# Substitutions in a minibinder against a UspA domain-containing protein

The starting design was a 70-residue minibinder that lay along a strand of its target, a UspA domain-containing protein, pairing with it through its own first strand and resting two helices on the surrounding surface.

Target sequence: MAQRYRGMVRILLALDDELAQARAQTNAIADIVAVTDTAEVHVLHVFGDNPEGASVHQIEAVREASDRLTELGVEVNLLEGSGNPGDGILRYAEEYDVDQICVGGRKRSPTGKALFGSVTQDVILGTHRPVLVCGSAADGG

Starting binder: GRKTLIIIYDPDEVKGLTEEELREIFRESLREVEETVGDVRVIYVPDSEAGRRIVAKFLAGIIEARRRRR

A model of the two together, with the target as the first chain:
Amino acid sequence: MAQRYRGMVRILLALDDELAQARAQTNAIADIVAVTDTAEVHVLHVFGDNPEGASVHQIEAVREASDRLTELGVEVNLLEGSGNPGDGILRYAEEYDVDQICVGGRKRSPTGKALFGSVTQDVILGTHRPVLVCGSAADGG
Amino acid sequence: GRKTLIIIYDPDEVKGLTEEELREIFRESLREVEETVGDVRVIYVPDSEAGRRIVAKFLAGIIEARRRRR
């Protein structure tokens, strides 16, 4: 049984500013790091139109995820980008040679159908690394 | 290698749905992904403590296998 992975696990956690989505993603990451010897989580937010002075430290979803993962003993690095989020996610995943990428990606349509957003689709198509896509947050996770 | 996609879904939003019905909800996006890359492994997991443990175990195995190929 390989319930505890030996060695460093590197995770790219890509968050937008939706708290419920970020919590779902953070819950999944917390369970993964609980079964690893060491973990390094890069928390990334990509600003679309980044006003002067904006900082990733100001995004509540990022702060909450960072605080929670730090309390679990995880090494957390905050990353920010601007422009196309898919490109930013793929670039950072390559730069840090991450083991897996966690994205939120489901957006609800008016008809109730769940679709991948264009960002999530670009990431899935652009990488050979495992991609974890988290849907809507459910309390209890 | 083969792409792996793990989808965590909200069990309350899909209560009573079969795997086929869940696949239909994601059908458009999955169809385009499969048409583009040809072969993708998709795993649907509920957003719950049990589901997250399944994800953690599965990912640990994938990471271990990737590192053995080095």
């Amino acid at each position: 049984m390989a319930q505890r992975y030996r060695g460093m696990v590197r995770i790219l956690l890509a968050l937008d500013d939706e708290l419920a989505q970020a919590r779902a993603q953070t819950n999944a990451i917390a369970d993964i790091v609980a079964v690893t010897d060491t973990a390094e989580v890069h928390v990334l937010h990509v600003f679309g139109d980044n006003p002067e002075g904006a900082s990733v430290h100001q995004i509540e979803a990022v702060r909450e995820a960072s605080d929670r993962l730090t309390e679990l003993g995880v090494e957390v690095n905050l990353l920010e980008g601007s422009g196309n989020p898919g490109d930013g996610i793929l670039r950072y995943a390559e730069e840090y040679d991450v083991d897996q990428i966690c994205v939120g990606g489901r957006k609800r349509s008016p008809t109730g159908k769940a679709l991948f957003g264009s960002v999530t689709q670009d990431v899935i198509l652009g990488t050979h690394r495992p991609v974890l896509v988290c849907g809507s947050a459910a309390d209890g996770g | 290698g083969r792409k792996t996609l793990i989808i965590i879904y909200d069990p309350d939003e899909v209560k009573g749905l079969t795997e086929e019905e869940l696949r239909e909800i994601f059908r458009e996006s999955l169809r385009e992904v499969e048409e583009t890359v040809g072969d993708v492994r998709v795993i649907y997991v509920p957003d719950s403590e049990a589901g997250r443990r399944i994800v953690a175990k599965f990912l640990a195995g994938i990471i271990e296998a990737r590192r053995r190929r080095r």

Nothing was measured here: both the structures and the outcomes are computed predictions.

In the binder's first strand, T4, I6 and I8 made backbone hydrogen bonds along target V131, V133 and G135. Its first helix covered a hydrophobic patch around target F116, I124 and L125. Its second helix crossed target I32, P130 and Y5, with salt bridges from binder R52 to target D31 and from binder R66 and R67 to target D99. Each variant was built on the incumbent, the best design so far, and compared with it. Substitutions always refer to the binder.

## I6E

With I6E applied, predicted binding to the target was greatly reduced. The isoleucine had sat in the middle of the paired strand, its backbone bonded to target V131 and V133 and its side chain against target L132. The variant could not be placed reliably, probably because a carboxylate is costly to strip of water in so nonpolar a spot. The starting design remained the incumbent.

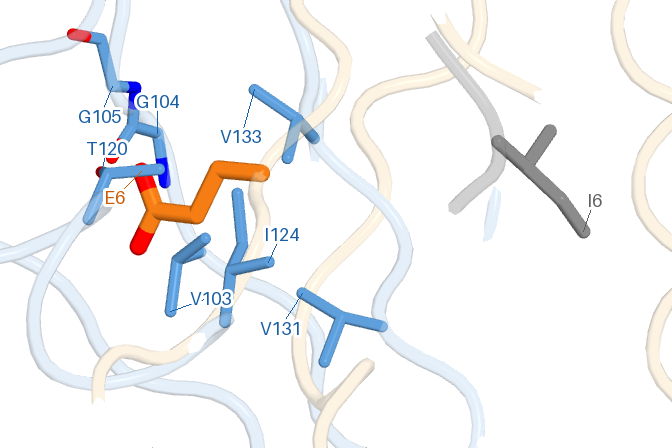
I6E laid onto the earlier pose near target I124, V131 and V133, with the old side chain gray, the new one orange and target residues blue. The close-ups each come from a single predicted structure, whose polar contacts are dashed; only those that persist from model to model count as bonds in the text.

## R53Q + L59K + R67Q

I'd call R53Q + L59K + R67Q a heavy loser for predicted binding. In the binder's second helix, R53 had no steady partner, L59 rested on target I32 and P130, and R67 engaged target Y5, M8 and D99. No dependable arrangement emerged, and the variant was dropped. Charging a hydrophobic contact and removing a salt bridge were both plausible causes.

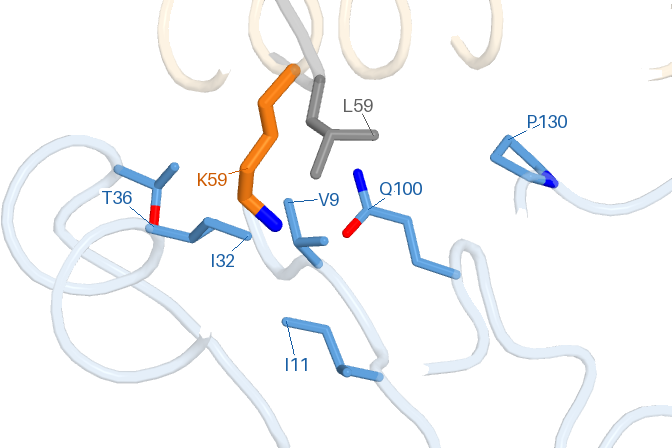
L59K beside target I32, Q100 and P130.

## I7K + E13Q + L30Y

For the I7K + E13Q + L30Y variant, the modelled interface bound far worse. Binder I7, in the first strand, had only grazed target V133, while loop residue E13 formed salt bridges to target R106 and R108, and L30 in the first helix lay against target F116. The new pose was uncertain, so I could only suspect a poorly solvated lysine, lost charge pairing or crowding by tyrosine. None was kept.

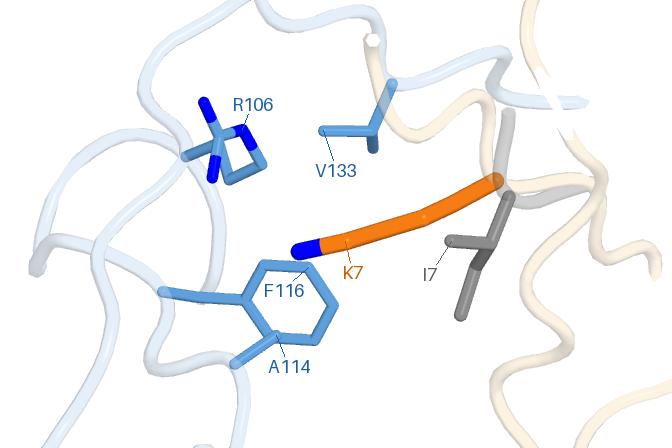
I7K near target A114, F116 and V133.

## E13T + R66H + R67V

With E13T + R66H + R67V applied, binding was predicted to fall. These substitutions removed the charges that had linked the binder's loop to target R106 and R108 and the end of its second helix to target D99. Losing electrostatic anchors in both places may explain why the variant found no convincing placement. The incumbent stood.

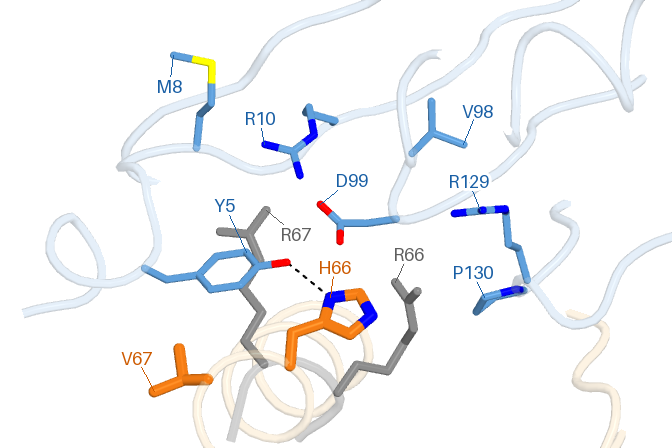
R67V and R66H near target Y5, M8, D99 and R129.

## I8L + V37F

I'd call I8L + V37F a winner for predicted binding, and it became the incumbent. In the first helix, binder V37 had scarcely reached target L125, whereas phenylalanine spread across target F116, Q121, I124 and L125. In the strand, binder L8 still met target L132 and C134 but lacked the backbone bond to target G135, and binder L5 let go of target V133. Fuller coverage of the hydrophobic patch seemed the likelier benefit, though neither substitution was tested alone.

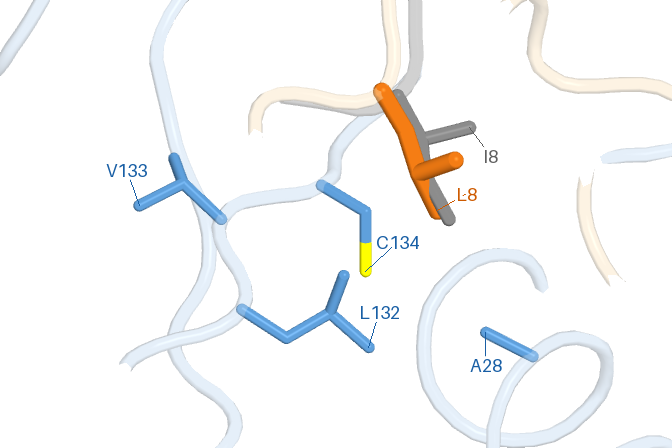
I8L beside target L132, V133 and C134.

## L8A + A60Y + I62E

For the L8A + A60Y + I62E variant, computed binding was about the same, so the incumbent stayed. Alanine preserved the strand's backbone bond to target V133 but gave up target L132 and C134. In the second helix, binder Y60 met target Y5, as alanine had, and binder E62 leaned more fully on target P130. These contacts, with new ones from the first helix to target K113 and F116, may have offset the loss.

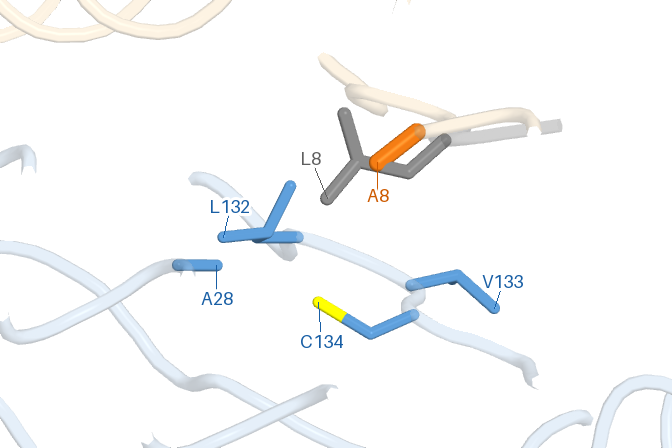
L8A beside target A28, L132 and C134.

## I25F + R67K

With I25F + R67K applied, predicted binding was roughly maintained, and neither was adopted. Binder F25 in the first helix touched target P110, as isoleucine had. Binder K67 merely brushed target M8 and V9, without arginine's hydrogen bond or salt bridge, but neighbouring binder R66 gained a bond to the backbone of target V98. I read this as contacts being redistributed with little net effect.

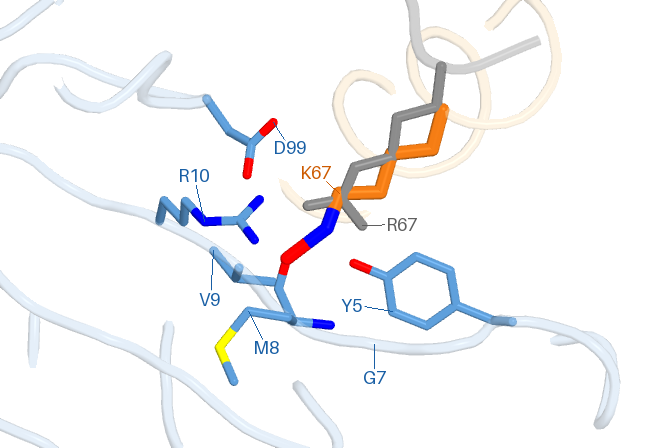
R67K near target M8, V9, R10 and D99.

## E13D + Y44A + R66I

I'd call E13D + Y44A + R66I a loser for predicted binding, and it was set aside. The shorter aspartate lost the loop's contact with target R108. Binder I66, however, met target P130 and removed a positive charge from beside target R129, so the contacts explained the result poorly. Binder Y44, in the second strand, had no steady target contact, and any cost of removing it probably came through the binder's own fold.

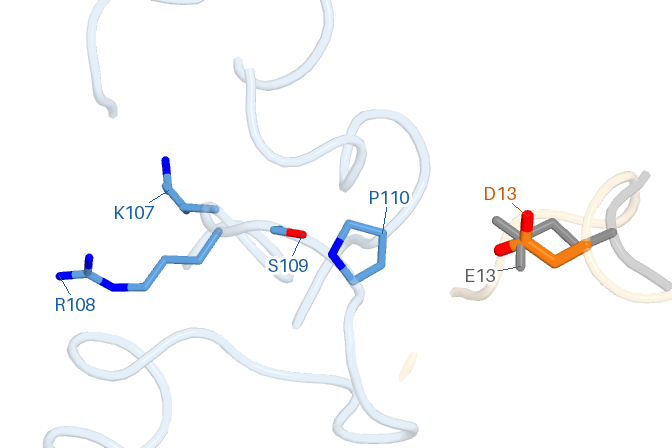
E13D near target K107, R108 and P110.

## L5P + E49Q + R67A

For the L5P + E49Q + R67A variant, the predicted interface was far weaker. Binder L5 had nestled against target I124 and V131. In the second helix, binder E49 only skimmed target D31, while R67 held target M8 and D99. Proline lacks an amide hydrogen and fits strands badly, which made it my main suspect, although alanine also ruled out the salt bridge. No reliable pose remained, and the variant was discarded.

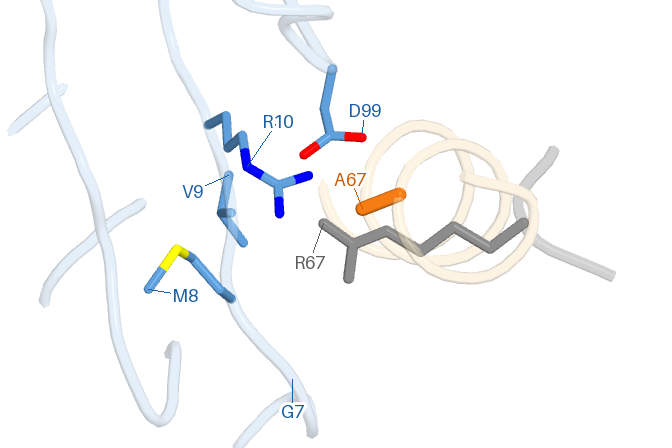
R67A laid onto the earlier pose near target M8, R10 and D99.

## T4V + T36E + R67K

With T4V + T36E + R67K applied, predicted binding was enhanced, and all three were carried forward. Binder V4, a residue well suited to strands, kept the backbone bond to target V131. Binder E36 in the first helix reached target L125 better than threonine had, presumably through its methylenes. This time binder K67 retained both the bond to target M8 and the salt bridge to target D99. Contacts also formed elsewhere with target F116, Y5 and P130, so the benefit may have been distributed.

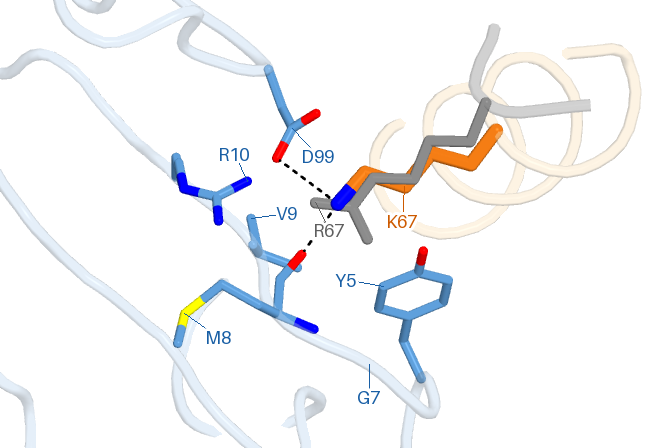
R67K among target Y5, M8, R10 and D99.

## I6V

I'd call I6V a winner for modelled binding, and it gave the next incumbent. Valine kept the strand's bonds to target V131 and V133 and its contact with target L132, while binder L59 moved from target I32 onto L132. Here the gain belonged to a single substitution. Trimming one carbon while staying hydrophobic and β-branched may have let strand and helix settle more closely around target L132.

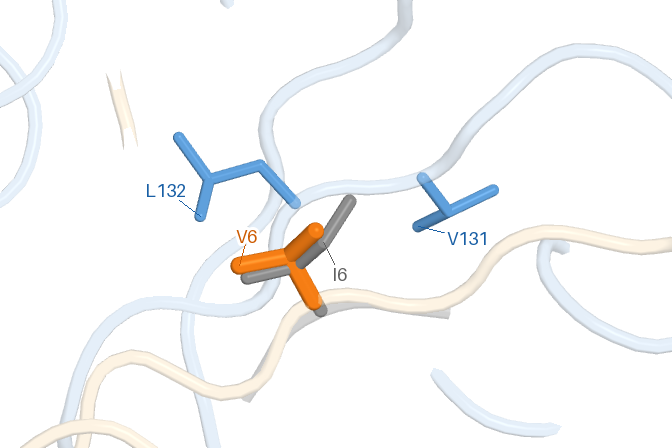
I6V beside target V131 and L132.

## E13D + S29I + R66F

For the E13D + S29I + R66F variant, the computed interface bound far worse, and the incumbent held. Binder D13 found target K107 and P110, but I29 in the first helix lost serine's contact with target F116. Binder F66 lay against target H128, unable to reproduce arginine's hydrogen bond to that backbone. Despite some gains elsewhere, binder K3 and V33 left target I124 and binder L5 left target F116, suggesting a looser hold on the hydrophobic patch.

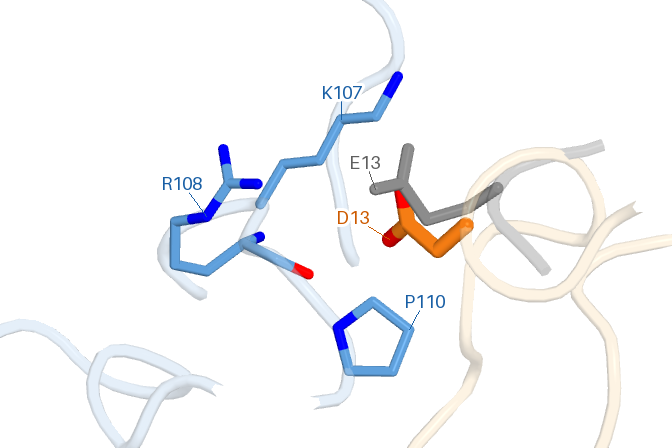
E13D near target K107, R108 and P110, with the old binder laid onto the new pose.

## L5F + I7V + F26Y

With L5F + I7V + F26Y applied, expected binding was reduced, and none was retained. Binder F5 and V7 kept their partners, including target F116, and Y26 in the first helix gained target A114, L115 and F116. Binder V4, however, lost its contact with target P130 and its backbone bond to target V131. Added aromatic bulk may have prised open that end of the strand pairing.

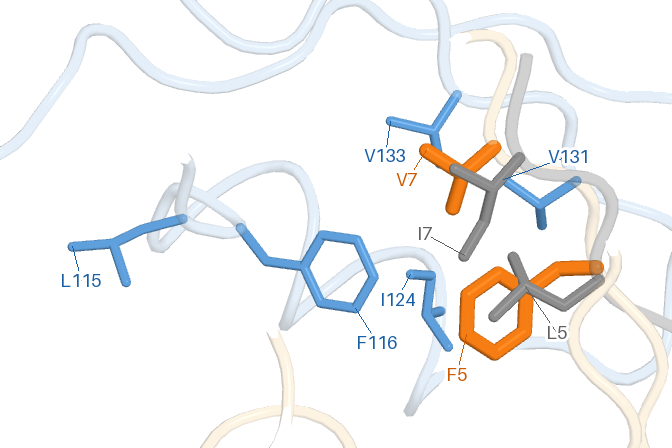
L5F and I7V near target F116, I124 and V131.

## A60V + I62V + E64D

I'd call A60V + I62V + E64D a predicted winner, and it took over as incumbent. All three lay in the second helix. Binder V60 settled against target Y5, which alanine had hardly reached, while D64 stayed on that same tyrosine and V62 remained marginal to target P130. Binder loop residue L17 also picked up target P110. More nonpolar surface against the tyrosine was a reasonable explanation, though not an isolated one.

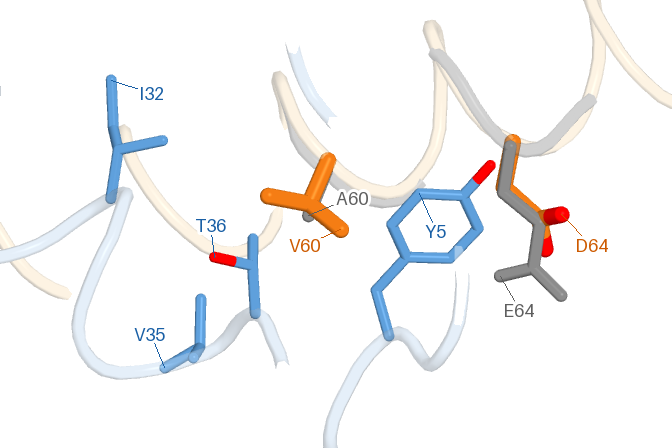
A60V and E64D near target Y5, I32 and V35.

## L8Y + D10L + E13Q

For the L8Y + D10L + E13Q variant, modelled binding was much worse, and it went no further. Binder Y8 touched target V133 and G135 but lost leucine's backbone bonds to them. In the loop, binder L10 had no steady partner and Q13 only grazed target K107. The binder shifted, gaining a bond from L5 to target V131 but losing those from K3 to target I124 and T127. Tyrosine may have been too large for the original strand pairing.

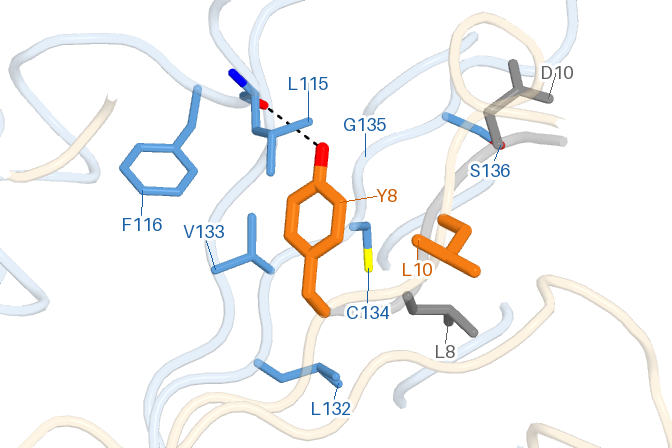
L8Y and D10L near target V133, G135 and S136.

## E32R + K57R

With E32R + K57R applied, predicted binding was essentially unchanged, and the incumbent remained. In the first helix, binder R32 stayed against target L125 but lost glutamate's hydrogen bond to target Q121. In the second, binder R57 reached the backbone of target Q3, where lysine had made no lasting contact. The new bond may have balanced the old, although binder L17 and V33 also slipped off target P110 and L125, respectively.

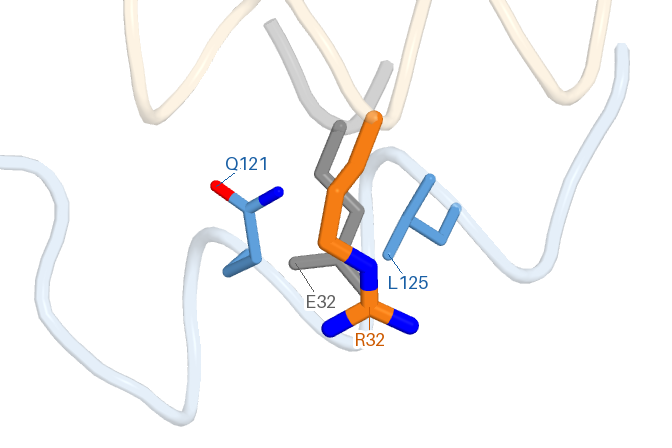
E32R beside target Q121 and L125.

## The final design

The best design carried T4V + I6V + I8L + T36E + V37F + A60V + I62V + E64D + R67K. It was predicted to bind far better than the start, with a confidently modelled interface.

Final binder: GRKVLVILYDPDEVKGLTEEELREIFRESLREVEEEFGDVRVIYVPDSEAGRRIVAKFLVGVIDARKRRR

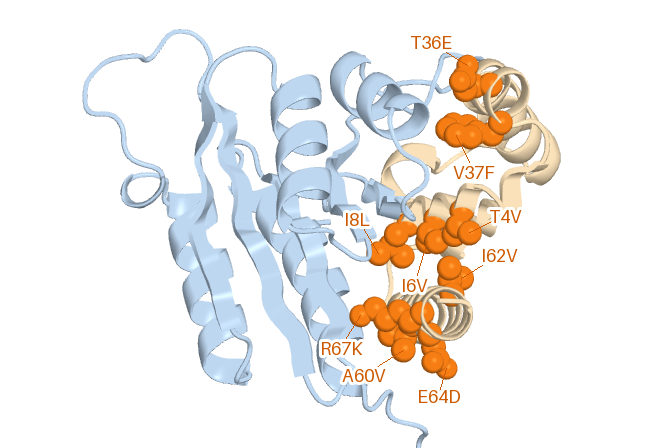
The final complex, with the target pale blue, the binder pale orange and side chains that differ from the start as orange spheres.

## What this target wants from a binder

The predictions favored an intact strand pairing between binder positions 4, 6 and 8 and target V131, V133 and G135. Position 6 gave the cleanest evidence: valine beat isoleucine, and glutamate was far worse. The other preferences were inferred from combined substitutions. Aliphatic residues suited binder positions 4 to 8, whereas variants placing a charge, proline or aromatic ring there all lost ground.

Beside the strand, the models favored nonpolar cover for target F116, I124 and L125, supplied by binder L5, I7, L30, V33 and F37 and probably the stem of E36. Along the second helix, they favored hydrophobic residues at binder 55 and 59 against target L132, and valine at 60 against target Y5.

Charge was favored at the margins, with binder R52 facing target D31 and lysine or arginine at binder 67 facing target D99. Every variant that neutralized position 67 or replaced binder R66 or E13 was predicted to bind worse. I would avoid those changes, although none was tested alone and E13 had no firm target contact in the final model.